Antibody Fv Changes Against a DUF5640 Domain-Containing Protein

Target, a DUF5640 domain-containing protein: MKQFYLLAIVATLITACDGLKAIPSEKKSYIGTWQGEYMAITITSDAKINYKYKKDTVSKTIQAPIFEFIGNDFKVSVSGLNTVFVVSKVPYFEDGVWKMVIDDQLVIRKNALYL

Starting Fv, with VH and VL each numbered sequentially: VH: QVQLVQSGAEVKKPGASVKVSCKASGYDFTYDPISWVRQAPGQGLEWMGWILPSDGQTNYAQKLQGRVTMTTDTSTSTAYMELRSLRSDDTAVYYCARGTPDIPFLADLWGRGTLVTVSS VL: DIQMTQSPSSVSASVGDRVTITCRASQGIDKELAWYQQKPGKAPKLLIYAASTLESGVPSRFSGSGSGTDFTLTISSLQPEDFATYYCQQFSSIRLTFGGGTKVEIK

Here is the predicted structure of the unmutated complex.
């Protein structure tokens, strides 16, 4: 769905256009580099993402600030279009590693030794 | 200032229990595992277990299964280690130590230790 | 559980000597090994993590090496303040284990 209500959304998003300067304290567990089968996403403490997706011949790269969290999910804006990353399972610790489910992929947080 | 402050020394009789506290200050301890490590007089370090404050998950050393309980109180940023059915060979200094966000089991911050003496 | 075997259990050395301490894991742990220093009456202090990375503030005379099962800690020129006991620790498993320790005594 193309959203060419950008002028109205821009007026509604003026407070969100400042973007997040930092990850909220209750979302601190999201920070890190997360690796799944088809994607990797780095979420920084200053609320920016570096996302890479590669499956078969399809590849995508997004580098963008997070401008809001919507429940467990978060929204970025790339070239005037909003992209929502759906977090269906928030970060949890299992078998010695942090995991989450984002965009229907199980991802594992890489520790500093393996970055 | 970032620190782990432990409760004071204790003297116990065999068969009793002890509960040592470890208060985190100067940082958010919620997502960093807290390890408990003990050291008998003149002996080496023995890992007892860890607890993750965010969900209460624990993992205990095999030797101590059934005798140890680790808990946290996130409202006071305090971790607890309870050791039951004490024996004389449980006499030791008991340390708490924090893992880092990047390497959860690397102990970069230690409490000063709590001496627990078990004597008949 | 992963057993960590340290050797020697003690060493007497003079100021300026090169001291080497070894640690062996009962199974492969990649580079998931740390070294701690403990002085009498004090809590342990992290020296080295990831087998070879010096913690901030640790003098460059300390070095670590190894991967897999065999690891070493080296003090290139022993100083009086290095009198302590040294422990290796694996963090490859969710059940952590320490080596038995190596006491470094100054002659």
């Amino acid at each position: 769905m193309k959203q060419f209500y950008l002028l109205a959304i821009v007026a509604t998003l003026i407070t969100a256009c400042d973007g997040l300067k930092a990850i909220p304290s209750e979302k601190k567990s999201y920070i890190g580099t997360w690796q799944g089968e088809y994607m990797a996403i780095t979420i920084t403490s200053d609320a920016k993402i570096n996302y890479k997706y590669k499956k078969d011949t399809v590849s995508k790269t997004i580098q963008a600030p997070i401008f809001e969290f919507i429940g467990n999910d978060f929204k970025v804006s790339v070239s005037g279009l909003n992209t929502v990353f759906v977090v269906s399972k928030v970060p949890y610790f299992e078998d010695g590693v942090w995991k989450m489910v984002i965009d229907d992929q199980l991802v594992i947080r890489k520790n500093a030794l393996y970055l | 200032q970032v620190q782990l402050v432990q409760s004071g020394a204790e003297v116990k009789k065999p068969g009793a229990s002890v509960k040592v506290s470890c208060k985190a200050s100067g940082y958010d301890f919620t997502y960093d595992p807290i390890s408990w490590v003990r050291q008998a007089p003149g002996q080496g370090l023995e890992w007892m277990g860890w607890i993750l404050p965010s969900d209460g998950q624990t993992n205990y050393a095999q030797k101590l299964q059934g005798r140890v309980t680790m808990t946290t109180d996130t409202s006071t940023s305090t971790a607890y280690m309870e050791l039951r059915s004490l024996r004389s060979d449980d006499t030791a200094v008991y340390y708490c130590a924090r893992g880092t966000p990047d390497i959860p089991f690397l102990a970069d911050l230690w409490g000063r230790g709590t001496l627990v003496t078990v004597s008949s | 559980d992963i057993q960590m075997t340290q050797s020697p259990s003690s060493v007497s050395a003079s100021v300026g000597d090169r001291v080497t301490i070894t640690c062996r894991a009962s199974q492969g742990i990649d580079k998931e090994l740390a070294w701690y220093q403990q002085k009498p009456g004090k809590a342990p202090k992290l020296l080295i993590y990831a087998a070879s990375t010096l913690e901030s503030g640790v003098p460059s005379r300390f070095s670590g090496s190894g991967s897999g099962t065999d690891f070493t800690l080296t003090i290139s020129s022993l100083q009086p303040e290095d009198f302590a006991t040294y422990y290796c620790q694996q963090f490859s498993s969710i059940r952590l284990t320490f080596g038995g320790g190596t006491k470094v005594e100054i002659k």

All structures and effects here were computed, and none rests on a binding measurement.

1. The first mutant combined VH Ile103 to Ser with VH Phe105 to Arg. Ile103 had packed against target Leu113, and Phe105 against target Phe93 and Gly96. The pair tended to worsen predicted binding, and the starting design remained the parent. The mutant could not be placed reliably on the target. Putting polar side chains at two hydrophobic contacts was a likely cause, though their effects could not be separated.

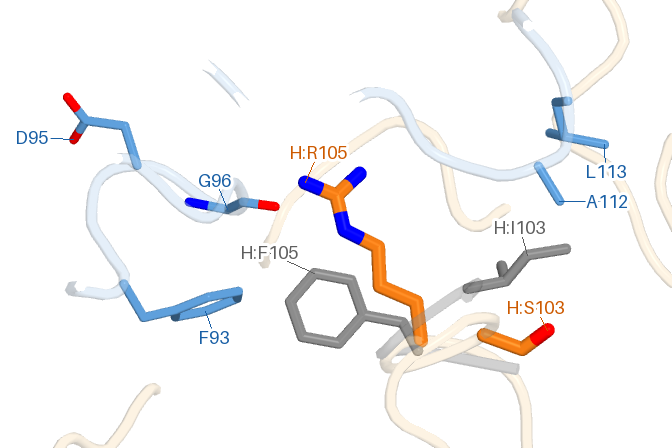
VH Ile103 to Ser and Phe105 to Arg, overlaid on the parent's pose near target Phe93, Gly96 and Leu113, with old side chains gray, new ones orange and target residues blue. Throughout, dashed lines are the polar contacts of just the one model drawn; some don't hold up in repeat predictions, and the text doesn't count them.

2. VH Tyr31, which lay against target Ser29 and Trp98, became Phe, while VH Gln57, hydrogen-bonded to the target Phe93 backbone, became Tyr. The pair merited a look because it impaired modelled binding. No dependable binding geometry emerged. Losing the Tyr31 hydroxyl or replacing a flexible amide with a bulky ring could have been responsible.

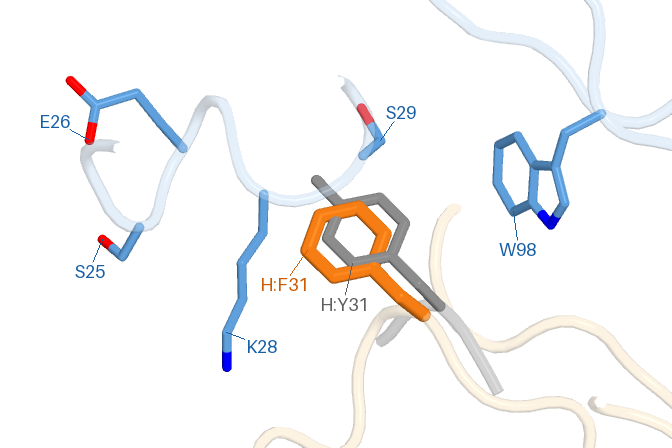
VH Tyr31 to Phe on the parent's pose, near target Lys28, Ser29 and Trp98.

3. Next came VH Leu52 to Val with VL Ile94 to Phe. Leu52 had rested on target Phe93 and Trp98, whereas Ile94 only grazed target Asp95 and Gly96. Relative to the parent, predicted binding deteriorated, and the mutant's position was uncertain. Valine may have been too short to reach both rings, or phenylalanine too large beside the target loop.

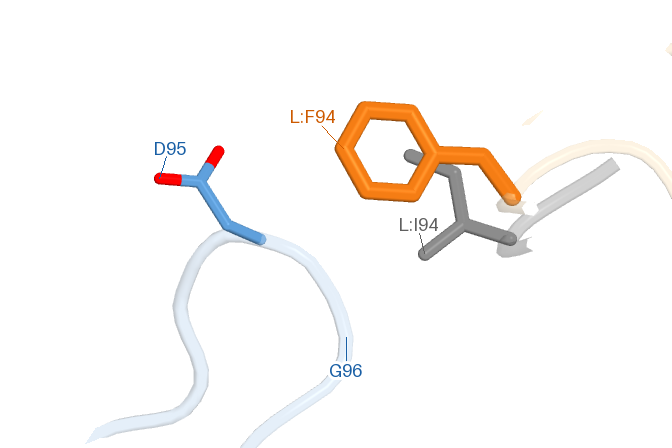
VL Ile94 to Phe on the parent's pose, beside target Asp95 and Gly96.

4. VH Asp28 to Thr was paired with VH Trp50 to Leu. Asp28 had formed a salt bridge with target Lys28, and Trp50 had packed against target Phe93. These changes made for a worse predicted binder, with no trustworthy model of the complex. One removed a charge and the other a broad aromatic face, and either might have mattered.

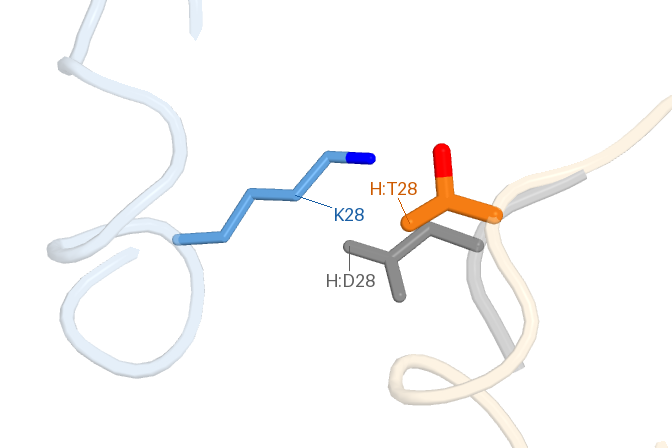
VH Asp28 to Thr on the parent's pose, beside target Lys28.

5. VH Gln57 to Lys altered only the residue that hydrogen-bonded to the target Phe93 backbone. When it was applied, binding was expected to weaken, and the mutant found no settled orientation. Lysine offered similar reach, but a charged amine was perhaps a poor substitute for a neutral amide here.

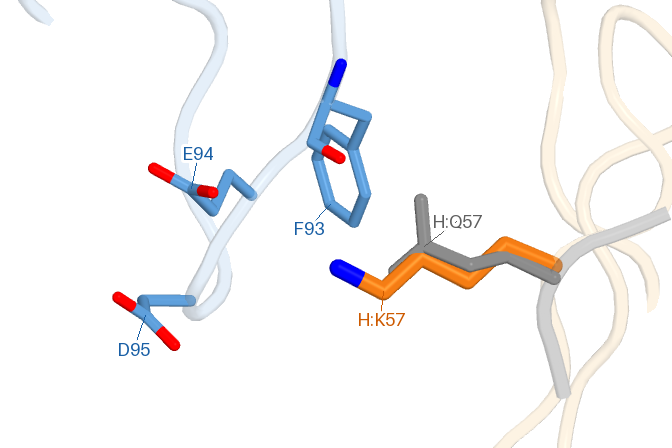
VH Gln57 to Lys on the parent's pose, near target Phe93, Glu94 and Asp95.

6. Consider VH Tyr31 to Ile with VL Ile94 to Leu. The tyrosine had contacted target Ser29 and Trp98, and the isoleucine had brushed target Asp95 and Gly96. Together they tended to reduce predicted binding and left the docking unresolved. Losing the flat ring against Trp98 seemed the more drastic change, but it was not tested alone.

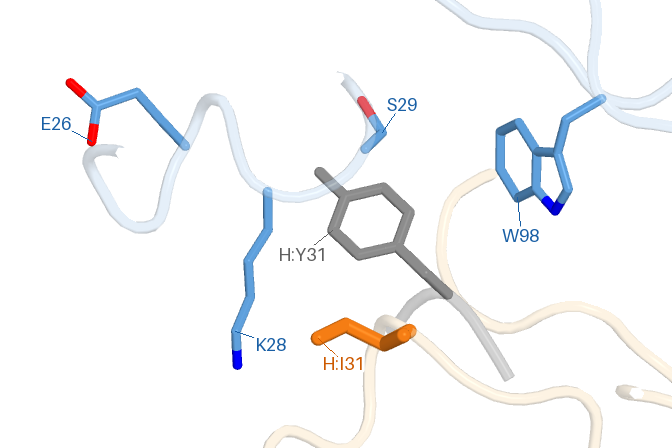
VH Tyr31 to Ile on the parent's pose, near target Ser29 and Trp98.

7. VH Tyr31 to Trp came with VH Ser54 to Leu. Tyr31 had packed against target Ser29 and Trp98, and Ser54 had sat at the edge of that same tryptophan. The combination was notable for impairing computed binding. Its placement was unreliable, possibly because two larger side chains crowded one patch.

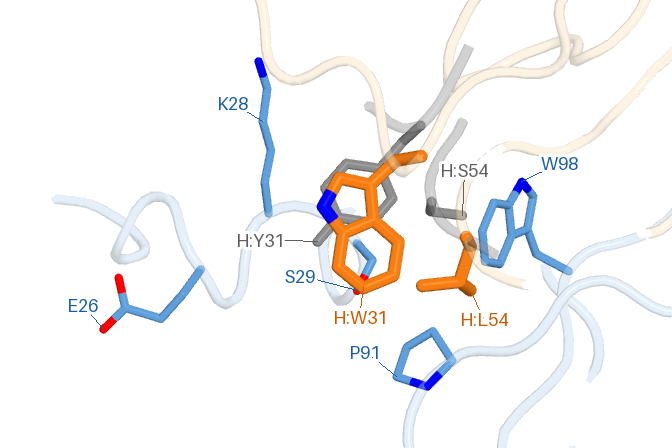
VH Tyr31 to Trp and Ser54 to Leu, near target Ser29, Pro91 and Trp98.

8. VH Gln57 to Asn shortened the hydrogen-bonding partner of the target Phe93 backbone by one methylene. Compared with the parent, predicted binding declined, and no convincing complex formed in the model. Since the amide was preserved, the result suggested that reach mattered as well as chemistry.

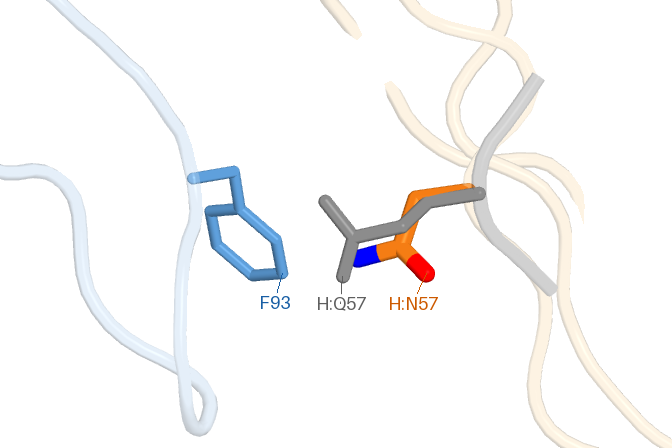
VH Gln57 to Asn on the parent's pose, beside target Phe93.

9. VH Trp50 to Phe reduced the ring system that had lain against target Phe93. It made for a poorer predicted binder whose pose remained in doubt. Aromatic character alone apparently did not suffice, and the larger indole may have been needed to cover Phe93 or support neighboring loops.

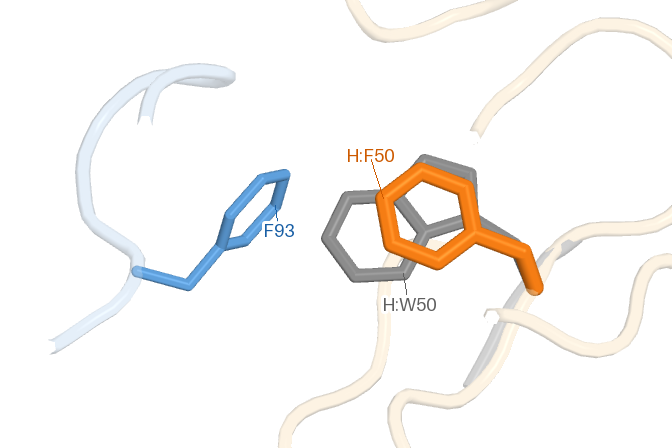
VH Trp50 to Phe on the parent's pose, beside target Phe93.

10. VH Ile103, which had packed against target Leu113, was changed to Met. With this change, binding was expected to strengthen, and the mutant became the parent. Met103 contacted target Asn111 and Ala112 as well as Leu113, while VH Tyr31 picked up target Lys28. A nonpolar side chain without isoleucine's branch near the backbone probably fitted along this loop more easily.

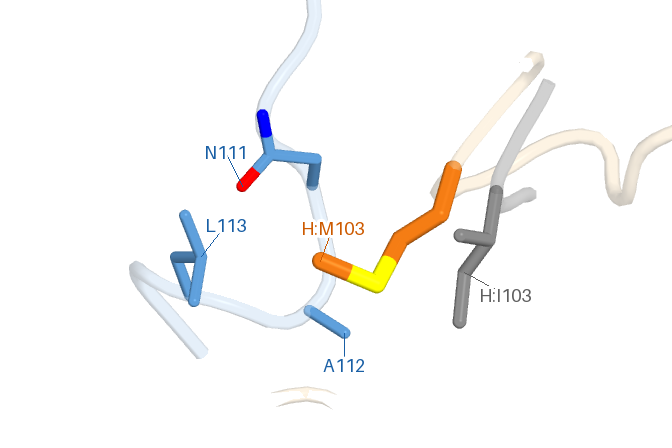
VH Ile103 to Met, with target Asn111, Ala112 and Leu113.

11. Take VH Pro101 to Met with VL Glu32 to Tyr. Pro101 had hydrogen-bonded through its backbone to target Arg109, and Glu32 had leaned on target Leu113. The pair greatly improved predicted binding, and both changes were carried forward. Met101 kept the backbone bond and packed against target Ser29, Trp98 and Arg109. Tyr32 covered target Leu113 and Tyr114 and hydrogen-bonded to the latter. Both plausibly buried more nonpolar surface, so neither could take sole credit.

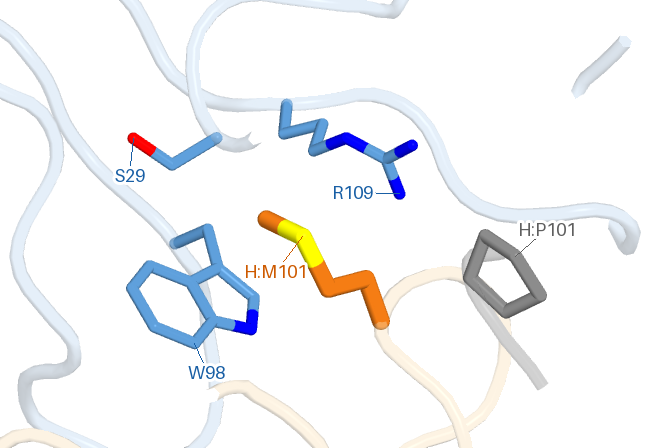
VH Pro101 to Met, with target Ser29, Trp98 and Arg109.

12. VH Pro33, which had no lasting target contact, became Phe. The change was of interest because it hardly moved predicted binding, and the parent stayed. Phe33 reached target Phe93 and Trp98, and VH Met101 gained a backbone hydrogen bond to Trp98. However, VH Pro104 lost target Phe93, VH Phe105 lost target Gly96, and VL Ala50 lost target Leu113. The gains and losses appeared to cancel.

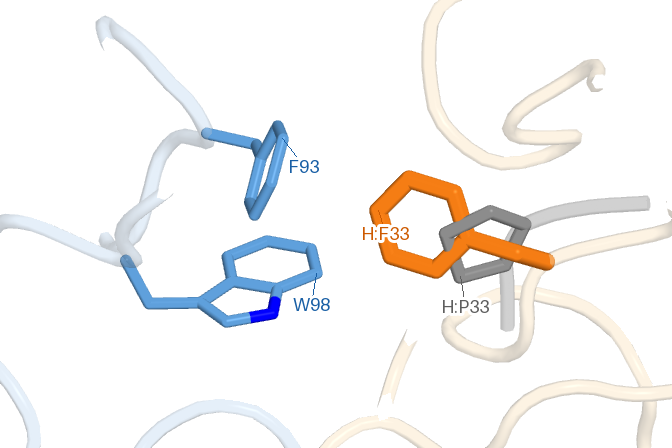
VH Pro33 to Phe, with target Phe93 and Trp98.

13. VL Lys31 to Asn replaced a residue that only skimmed target Leu113. Relative to the parent, modelled binding persisted about unchanged, and the change was not kept. Asn31 made the same marginal contact, suggesting that the positive charge contributed little.

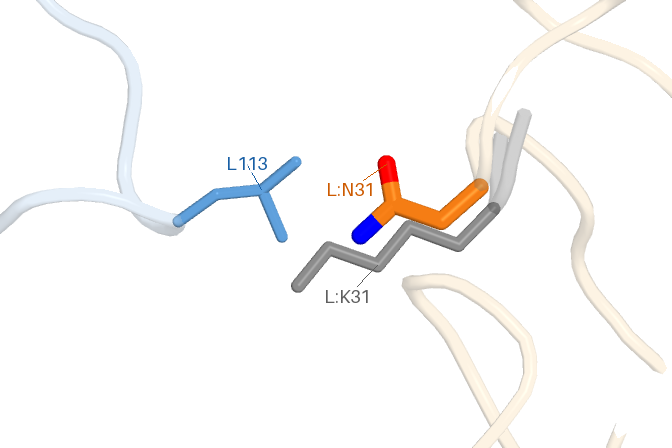
VL Lys31 to Asn, near target Leu113.

14. VH Gln57 to Lys returned on the newer parent, alongside VL Ile94 to Thr. Gln57 had bonded to the target Phe93 backbone, and Ile94 had lightly touched target Asp95 and Gly96. The result was a worse predicted binder. Lys57 retained the hydrogen bond and Thr94 packed against Asp95, so the contacts did not explain the decline, although it agreed with the earlier lysine result.

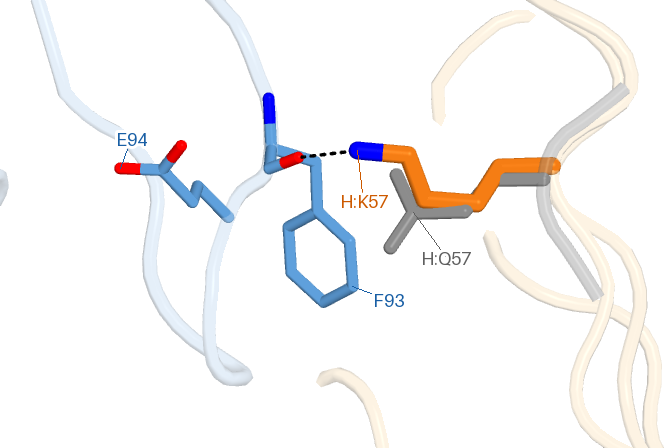
VH Gln57 to Lys, near target Phe93 and Glu94.

15. VH Met103 to Leu was combined with VH Ala107 to Leu. In this parent, Met103 had contacted target Ala112 and Leu113, while Ala107 had no steady contact. When both were applied, binding was expected to strengthen, and the mutant became the parent. Leu103 spanned target Asn111, Ala112 and Leu113, though VH Phe105 lost target Gly96. Leu107 still made no stable contact. Leucine may have fitted position 103 more snugly, but an indirect effect of Leu107 on the CDR-H3 loop could not be excluded.

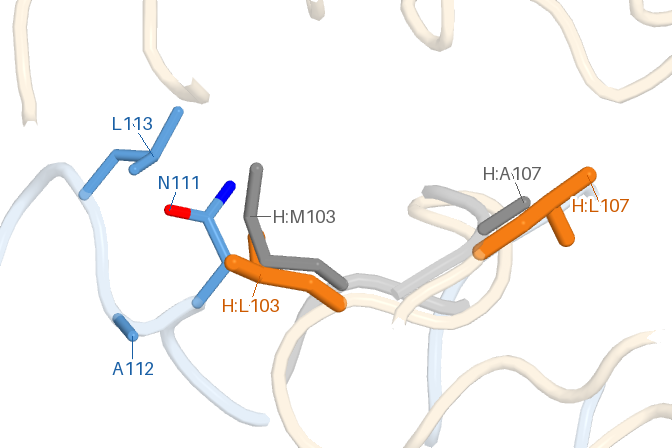
VH Met103 to Leu and Ala107 to Leu, with target Asn111, Ala112 and Leu113.

16. Consider VH Gln57 to Val, at the hydrogen bond to the target Phe93 backbone. It sharply worsened predicted binding and was discarded. Val57 held no steady target contact, probably because its short, nonpolar side chain could neither reach the backbone nor bond to it.

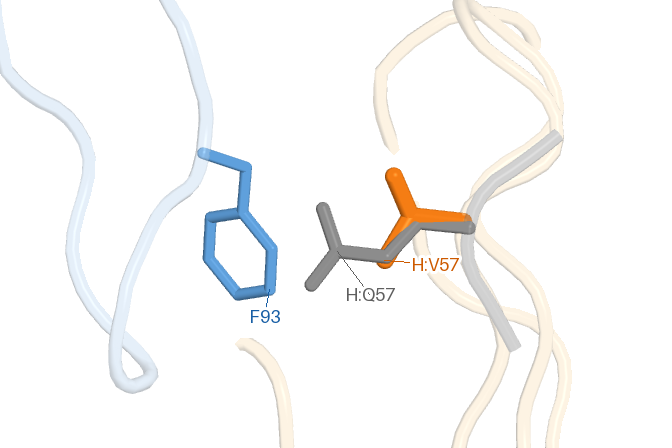
VH Gln57 to Val, near target Phe93.

17. VH Gln57 to Val was also paired with VL Lys31 to Trp. Gln57 had bonded to the target Phe93 backbone, and Lys31 in this parent had packed against target Tyr114. The pair drew attention for severely impairing predicted binding, and the parent stood. Neither new residue stayed in contact with the target. Valine alone had caused a large drop, so tryptophan offered no evident rescue, and its own cost was unclear.

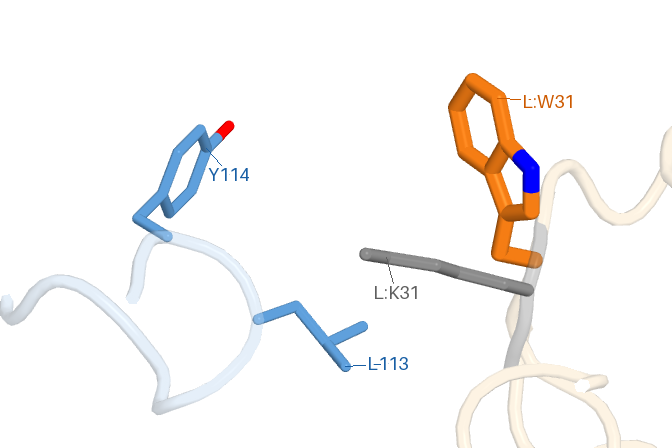
VL Lys31 to Trp, near target Leu113 and Tyr114.

The best design was mutant 15, carrying VH Pro101 to Met, VH Ile103 to Leu, VH Ala107 to Leu and VL Glu32 to Tyr. It had a confidently modelled interface and was predicted to bind far better than the start.

Final sequence: VH: QVQLVQSGAEVKKPGASVKVSCKASGYDFTYDPISWVRQAPGQGLEWMGWILPSDGQTNYAQKLQGRVTMTTDTSTSTAYMELRSLRSDDTAVYYCARGTMDLPFLLDLWGRGTLVTVSS VL: DIQMTQSPSSVSASVGDRVTITCRASQGIDKYLAWYQQKPGKAPKLLIYAASTLESGVPSRFSGSGSGTDFTLTISSLQPEDFATYYCQQFSSIRLTFGGGTKVEIK

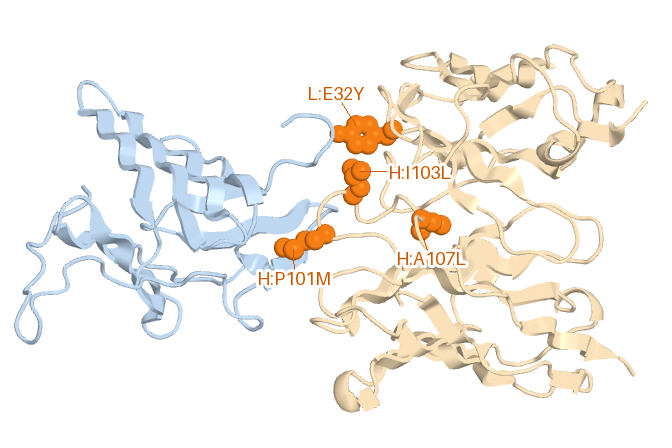
The final complex, with the target pale blue, the binder pale orange and side chains that differ from the start as orange spheres.

The predictions favored nonpolar cover over two target patches. Around target Phe93 and Trp98, this came from aromatic VH Tyr31, Trp50 and Phe105, together with VH Leu52, Pro104 and the long, flexible Met101. Along target Asn111 to Tyr114, it came from VH Leu103 and VL Tyr32, with VL Ala50 and Phe91 also against Leu113. VH position 103 seemed to suit Met or Leu better than Ile.

Polar contacts completed the favored interface. VH Gln57, which no tested replacement matched, bonded to the target Phe93 backbone. Target Arg109 met the VH Met101 backbone and formed a salt bridge with VH Asp102, while VL Asp30 and Tyr32 hydrogen-bonded to target Tyr114 and Asn111, respectively.

The predictions argued most clearly against replacing VH Gln57 or shrinking VH Trp50. On paired changes only, they also disfavored replacing VH Tyr31, shortening VH Leu52 and making VH positions 103 and 105 polar. Added bulk, as at VH position 33, brought no predicted gain when existing contacts were lost in exchange.